Reading edits to a minibinder against an HTH arsR-type protein

The target is an HTH arsR-type domain-containing protein.

Target sequence: MTTLQNKKEMNQIPEADVELLKIMAHPVRLQIVKELNHHRICNVTQLTDILKIPQSTVSQHLSKMRGKILRSERRGLEMYYHIENFKACQIVSVLGL

Starting binder: GKKERRRIAKGYKKELRRVERASEKNERASRRANRRFKRQRKRLIAAGASAAALARNLAAQIKVQRNFHNKRVKYIEEEERLENIINDLLQ

The two are predicted to dock like this:
Amino acid sequence: MTTLQNKKEMNQIPEADVELLKIMAHPVRLQIVKELNHHRICNVTQLTDILKIPQSTVSQHLSKMRGKILRSERRGLEMYYHIENFKACQIVSVLGL
Amino acid sequence: GKKERRRIAKGYKKELRRVERASEKNERASRRANRRFKRQRKRLIAAGASAAALARNLAAQIKVQRNFHNKRVKYIEEEERLENIINDLLQ
């Protein structure tokens, strides 16, 4: 085994997985993923009621997760969120959440 | 007109209810599968199973749960499609 082959093997950690962990490393964002895994889908009002924190704070965290972990969709006048990235569900499960 | 749109919307509402029932069935099946894998793992641990056997159990659980997740996402997308059609008709 050559040094070049060893460097190639070490570079197999996907940057997307590192980013996923960085985004999930926050108590509110972990709680949002936990609740969405349980409820399947929620709008901002529902999450605000569950989490008991200001709606602007919930929206800010949802924005950070959108496109990396969560997908948003409009249903009538409301924006709904669900988990798109299955690895987030696996992480919550491993943590016992 | 208005009466015709309501009639057509009623048909889409019936389809939405079918999708919602299928989604609920998927959620229940996912929970049942999770419980089965956990019970199997508990038995493997009690029997002194190898690390390889435990890894195979976890890998199988992940594969099955990924399939349930993929179905969950498809049902969410179909619910979105149907709800928006209904809302547009009843505007």

All structures and binding effects described here are computed estimates, and it would take experiments to confirm them.

Does I62V/N84T improve binding, or is it a liability to the parent sequence (the best design so far, here the starting binder)?

Prediction: It is a major liability. In the binder's second helix, Ile62 grazes target Phe86 and Gln90, and Asn84 hydrogen-bonds to the backbone of target Arg74. The mutant has no reliable bound model, so neither edit can be singled out.

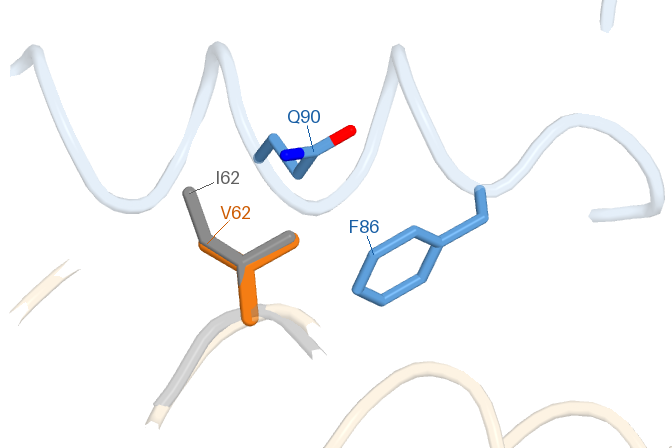
I62V overlaid on the parent pose near target Phe86 and Gln90, with the old side chain gray, the new one orange and target residues blue. In every panel, a dashed line is a polar contact in that particular model; the text goes by what most predictions agree on, which may be fewer bonds.

Would the binder bind better or worse after E27R?

Prediction: Much worse. Glu27, on the binder's first helix, rests against target Arg40, and with arginine there the model finds no convincing pose. Repulsion between the two positive side chains is a likely cause.

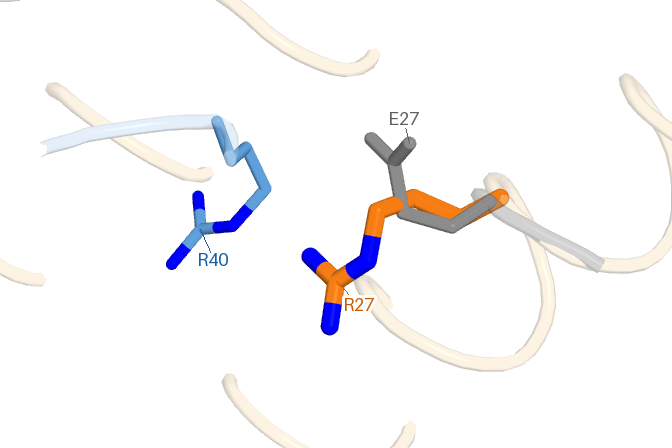
E27R overlaid on the parent pose beside target Arg40.

Relative to the parent sequence, is the H69F mutant a tighter or a looser binder?

Prediction: Tighter. Binder His69, in the second helix, touches target Ile83 and Phe86 and hydrogen-bonds to the backbone of Glu84. Phenylalanine gives up that bond but lies against target Ile83, Glu84, Asn85, Phe86 and Cys89, suggesting that broader packing on this partly nonpolar patch repays the loss. Elsewhere, binder Arg72 gains a hydrogen bond to target Asn37, and binder Glu80 comes close to the like charge of target Glu73. H69F is carried forward.

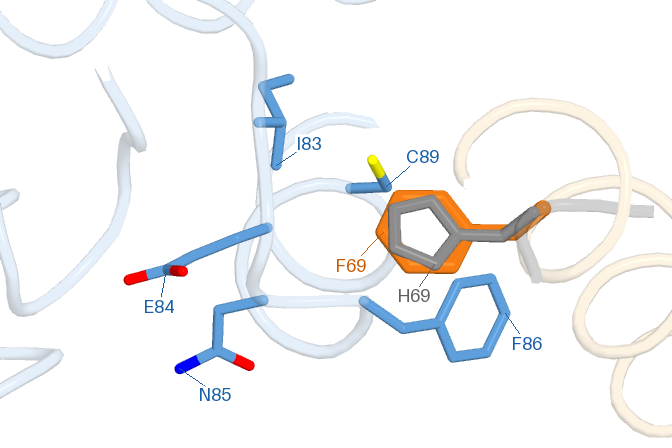
H69F among target Ile83, Glu84, Asn85, Phe86 and Cys89.

Is the Q65T/E79D mutant a better binder than the parent sequence?

Prediction: No, it is a far poorer one. Binder position 65 contacts target Phe86 with either side chain. Binder Glu79 forms salt bridges with target Arg40 and Arg75, whereas aspartate, one carbon shorter, keeps only Arg75. Lost reach may explain the result, though Q65T could contribute.

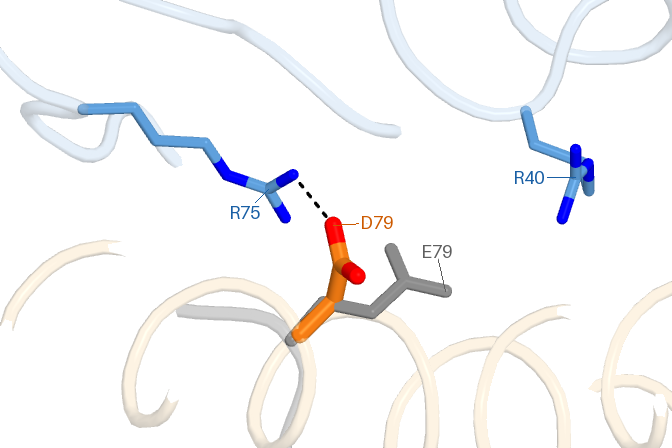
E79D with target Arg40 and Arg75.

Is I62V/F69V likely to hurt the interaction with the target?

Prediction: Yes, badly. The mutant cannot be placed on the target with confidence. Valine is probably too small to cover the target patch around Ile83 and Phe86 as binder Phe69 does, but the shortening of binder Ile62 may also matter.

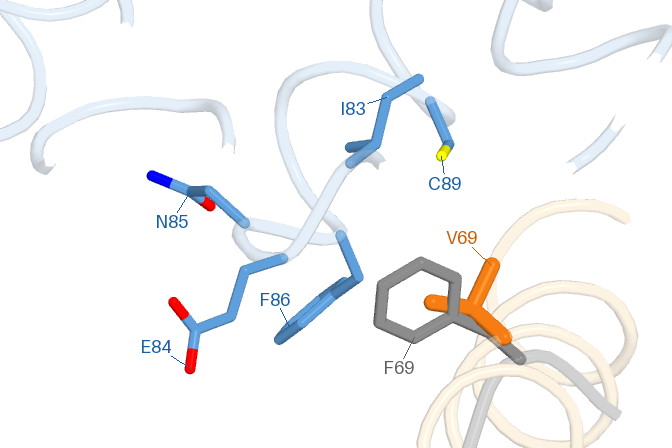
F69V with target Ile83, Glu84, Asn85, Phe86 and Cys89.

Does E27Q improve binding, or is it a liability?

Prediction: It is a serious liability. Binder Gln27 still lies against target Arg40, so packing does not explain the drop. Glutamine is roughly glutamate's shape without its charge, and together with E27R this suggests that the negative charge is what counts here.

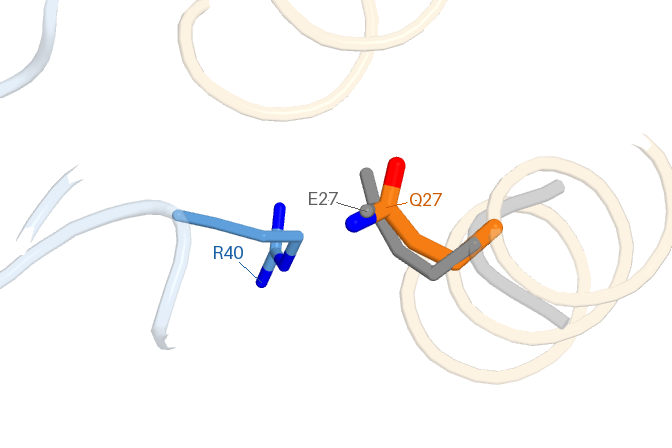
E27Q beside target Arg40.

Would binding be better or worse after R66I/N84Q?

Prediction: Much worse, apparently. In the parent sequence, Arg66 leans on target Phe86 and Asn84 only brushes target Arg74. Isoleucine may lack the reach to meet that aromatic ring, but the mutant yields no dependable pose in which to check either edit.

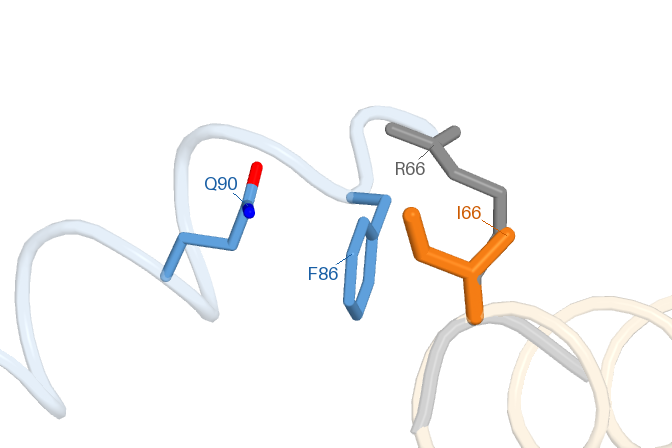
R66I overlaid on the parent pose near target Phe86 and Gln90.

Is the E77R/E80S mutant a tighter or a looser binder than the parent sequence?

Prediction: Much tighter. Binder Glu77 has no lasting contact, while Arg77 forms a salt bridge with target Glu73, despite lying near target Arg71. Binder Glu80 pairs with that arginine but also crowds the negative Glu73; Ser80 touches Glu73 without the charge and hydrogen-bonds to target Arg75. Together the edits plausibly turn repulsion at Glu73 into attraction. Binder Glu27 also gains a salt bridge to target Arg40, and binder Asn84 a hydrogen bond to the backbone of target Gly76. Both edits join the parent sequence.

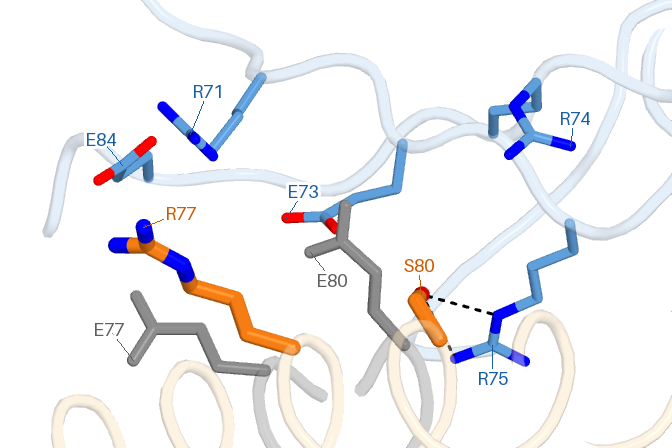
E77R/E80S with target Arg71, Glu73, Arg74, Arg75 and Glu84.

Does R72E/V73L help binding, or is it a liability?

Prediction: It is a liability. Binder Arg72 hydrogen-bonds to the backbone of target Asn37 while lying against the like-charged Arg40. Glu72 trades that bond for a salt bridge to Arg40. Binder Val73 skims target His82 and Ile83, whereas Leu73 meets target Glu84. Meanwhile binder Glu27 loses its packing against Arg40, and binder Arg77 its bridge to target Glu73. The new charge pair seems not to cover these losses.

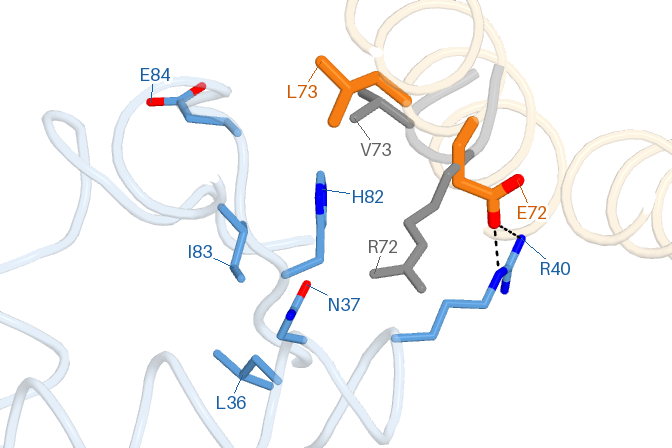
R72E/V73L with target Asn37, Arg40, His82, Ile83 and Glu84.

Would the binder bind better or worse after R66P/R77V?

Prediction: Far worse. No trustworthy complex emerges. Proline probably disturbs the second helix where binder Arg66 meets target Phe86, and valine cannot reproduce the salt bridge from binder Arg77 to target Glu73. Either could be costly.

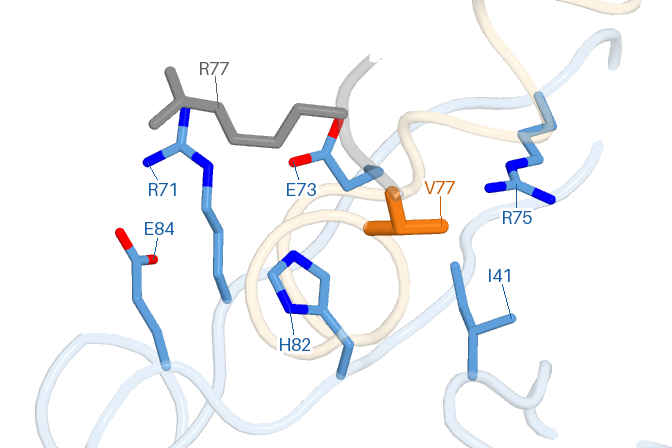
R77V overlaid on the parent pose near target Arg71, Glu73 and His82.

Compared with the parent sequence, does the R72N/I76E mutant bind more tightly or more loosely?

Prediction: Much more loosely. Binder Ile76 nestles against target Arg40 and His82, and its backbone hydrogen-bonds to target Arg75. A charged side chain may suit that packed spot poorly, and binder Asn72 may fall short of target Asn37. With no settled pose for the mutant, both remain inferences.

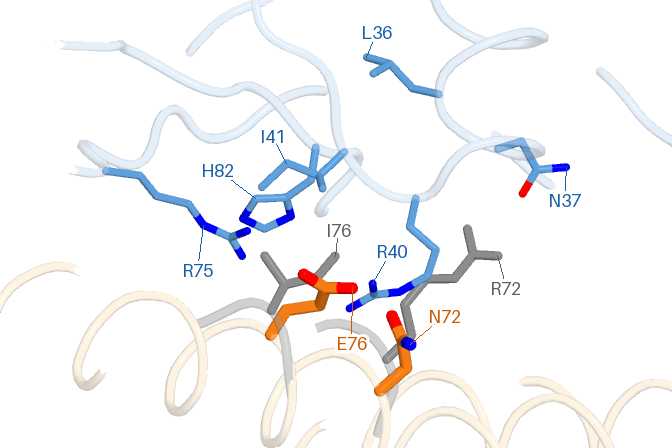
R72N/I76E overlaid on the parent pose near target Asn37, Arg40, Ile41, Arg75 and His82.

Is the E79F/N84I version a better binder than the parent sequence?

Prediction: No, it is much poorer. Binder Phe79 lies against target Arg75 but forfeits glutamate's salt bridges to Arg40 and Arg75. Binder Ile84 makes no lasting contact, where asparagine bonds to the backbone of target Arg74 and Gly76. The bridges from binder Glu27 and Arg77 also vanish, so lost polar contacts are the likely cost.

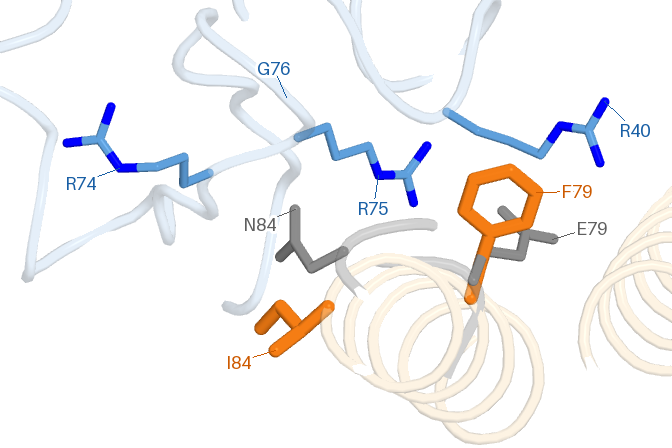
E79F/N84I with target Arg40, Arg74, Arg75 and Gly76.

Is R66I/V73L likely to hurt the interaction?

Prediction: Yes, severely. The edits remove binder Arg66 from target Phe86 and enlarge binder Val73 beside target His82 and Ile83, and the mutant's placement is uncertain. Each edit has appeared in another weaker mutant, so their shares cannot be separated.

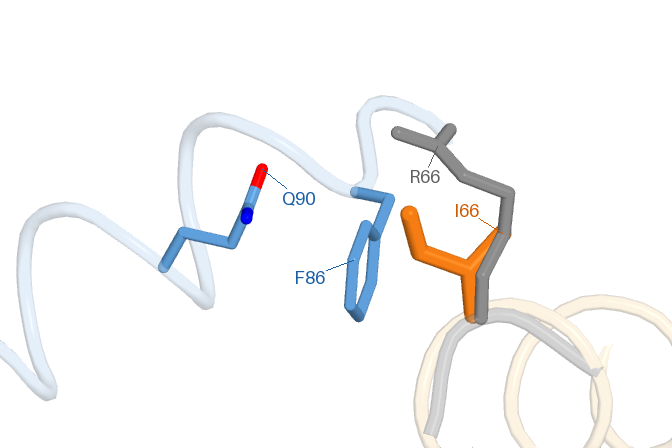
R66I superimposed on the parent pose beside target Phe86 and Gln90.

Does Q61H/E83I improve binding, or is it a liability?

Prediction: It improves binding. Binder position 61 has no regular target contact before or after. Binder Ile83 replaces a salt bridge to target Arg75 with packing, perhaps using the arginine's nonpolar stem while binder Glu79 still pairs with its charge. The bridge from binder Glu27 to target Arg40 also drops out, so the contacts explain the gain only partly. Both edits are kept.

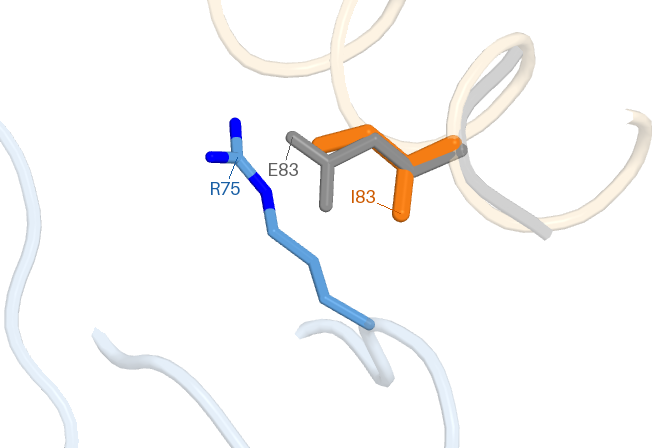
E83I beside target Arg75.

Would binding be better or worse after I62S/R72E?

Prediction: Worse. Binder Ser62, like isoleucine, only skims target Phe86 and Gln90. Binder Glu72 again gains a salt bridge to target Arg40 and gives up the backbone bond to target Asn37, while binder Ile76 loses touch with target Ile41. The repeat hints that Arg72 is useful, though R72E has a partner edit both times.

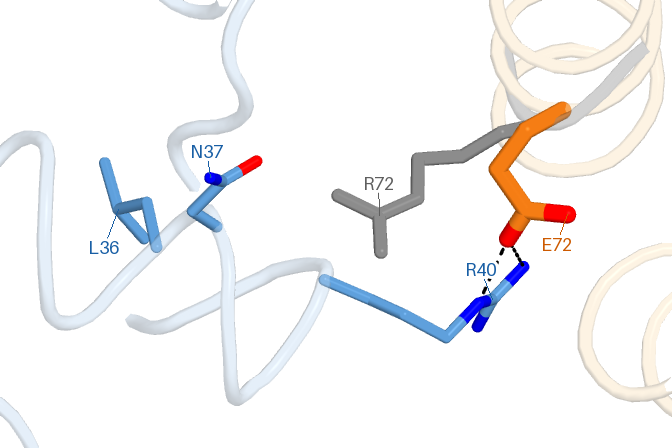
R72E with target Leu36, Asn37 and Arg40.

Relative to the parent sequence, is the R66N/R72F mutant tighter or looser?

Prediction: Far looser. Binder Asn66 still contacts target Phe86, and binder Phe72 still contacts target Arg40, but the ring cannot hydrogen-bond to target Asn37. Binder Ser80 also loses a hydrogen bond to target Glu73. Keeping the same packing partners appears to be insufficient.

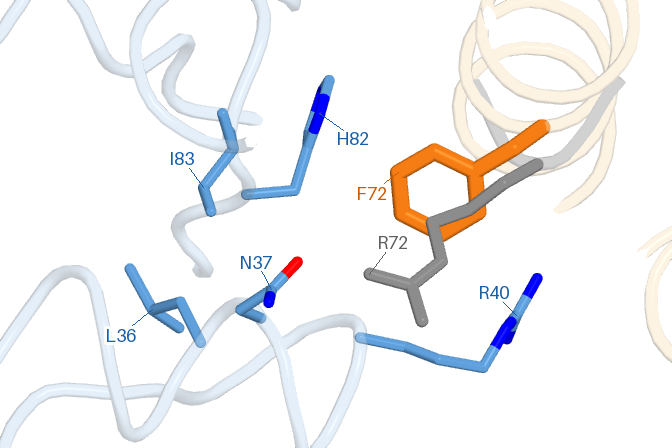
R72F with target Leu36, Asn37, Arg40, His82 and Ile83.

Is the R77W mutant a better binder than the parent sequence?

Prediction: No, they are about on par. In the current parent sequence, Arg77 sits near the like-charged target Arg71 and no longer shows its salt bridge. Trp77 rests on Arg71 and hydrogen-bonds to target Glu73 and His82. The contacts look richer and do not explain the lack of gain. Arg77 stays.

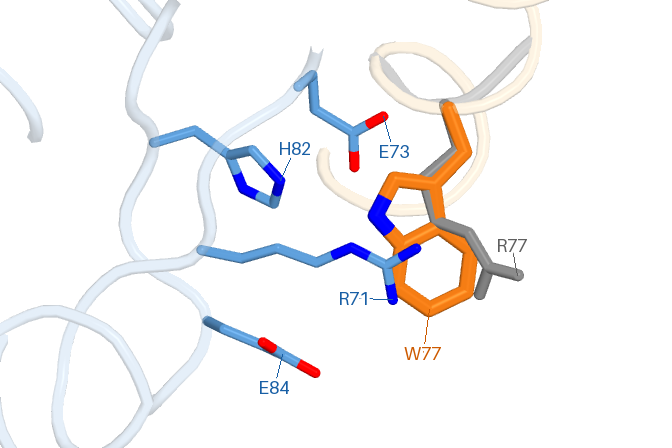
R77W with target Arg71, Glu73, His82 and Glu84.

Is E79Y/S80H likely to hurt the interaction with the target?

Prediction: Yes, greatly. Binder Tyr79 loses glutamate's salt bridges and hardly reaches target Arg75. Binder His80 keeps serine's hydrogen bond to Arg75 but loses the one to target Glu73. Binder Ile76 and Asn84 shed contacts too, as though the bulkier pair unsettles this stretch of helix.

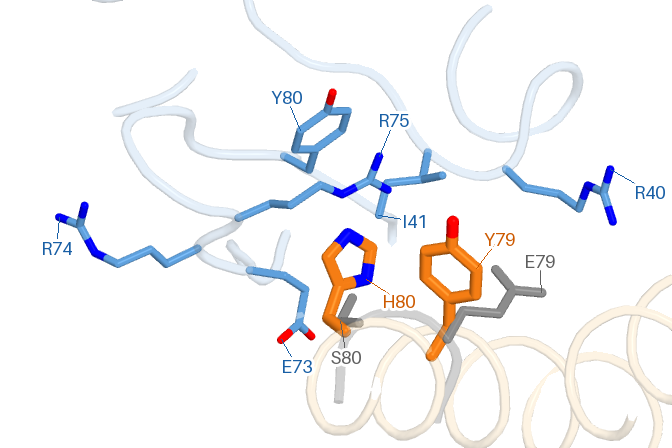
E79Y/S80H with target Arg40, Ile41, Glu73, Arg74 and Arg75.

Does F69H improve binding, or is it a liability?

Prediction: Neither; it is roughly neutral. Binder His69 covers less of the target patch but restores the backbone bond to target Glu84, and binder Val73 now presses against target His82. Phenylalanine's earlier advantage therefore seems to depend on the surrounding sequence. Phe69 is retained.

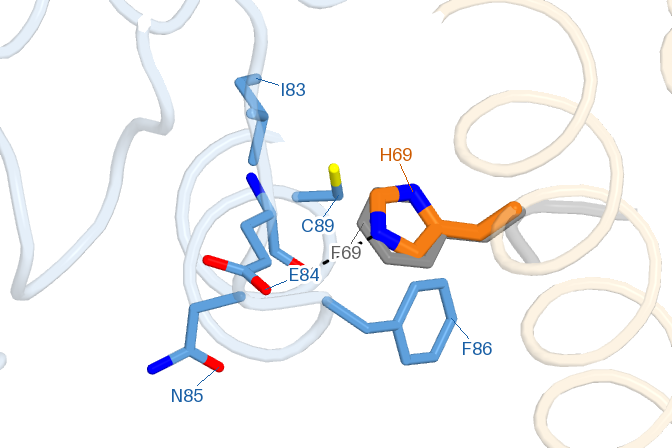
F69H among target Ile83, Glu84, Asn85, Phe86 and Cys89.

The best design overall carries Q61H/H69F/E77R/E80S/E83I. It has a confidently modelled interface and is predicted to bind far better than the starting binder.

Final binder: GKKERRRIAKGYKKELRRVERASEKNERASRRANRRFKRQRKRLIAAGASAAALARNLAAHIKVQRNFFNKRVKYIREESRLINIINDLLQ

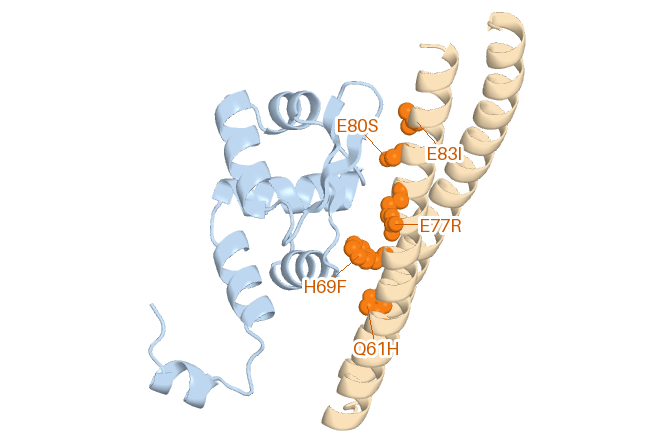
The final complex, with the target pale blue, the binder pale orange and side chains that differ from the start as orange spheres.

The predictions favor a binder whose second helix runs from the target's Phe86 patch to its Arg40 and Arg75, with acidic side chains facing those arginines. The clearest case is binder Glu27 on the first helix, where single edits that remove or reverse the charge are very costly. Binder Glu79 appears to need both its charge and its length, although it is only ever changed alongside another residue.

At the Phe86 patch, the models accept phenylalanine or histidine at binder position 69, flanked by Gln65 and Arg66. On the evidence of paired edits, they also favor binder Arg72 reaching the backbone of target Asn37, nonpolar side chains at binder positions 76 and 83, a small neutral binder Ser80 beside target Glu73, and binder Asn84 bonding to the target backbone. Binder position 77 takes arginine or tryptophan about equally well.

The predictions argue against shortening binder Arg66 or Ile62, putting a small branched residue at 69, a charge at 76 or an aromatic ring at 79, and clustering acids near target Glu73. They also caution against choosing an edit for one salt bridge alone, since the mutants that gain one at binder position 72 fare worse, while the mutant that surrenders one at 83 fares better.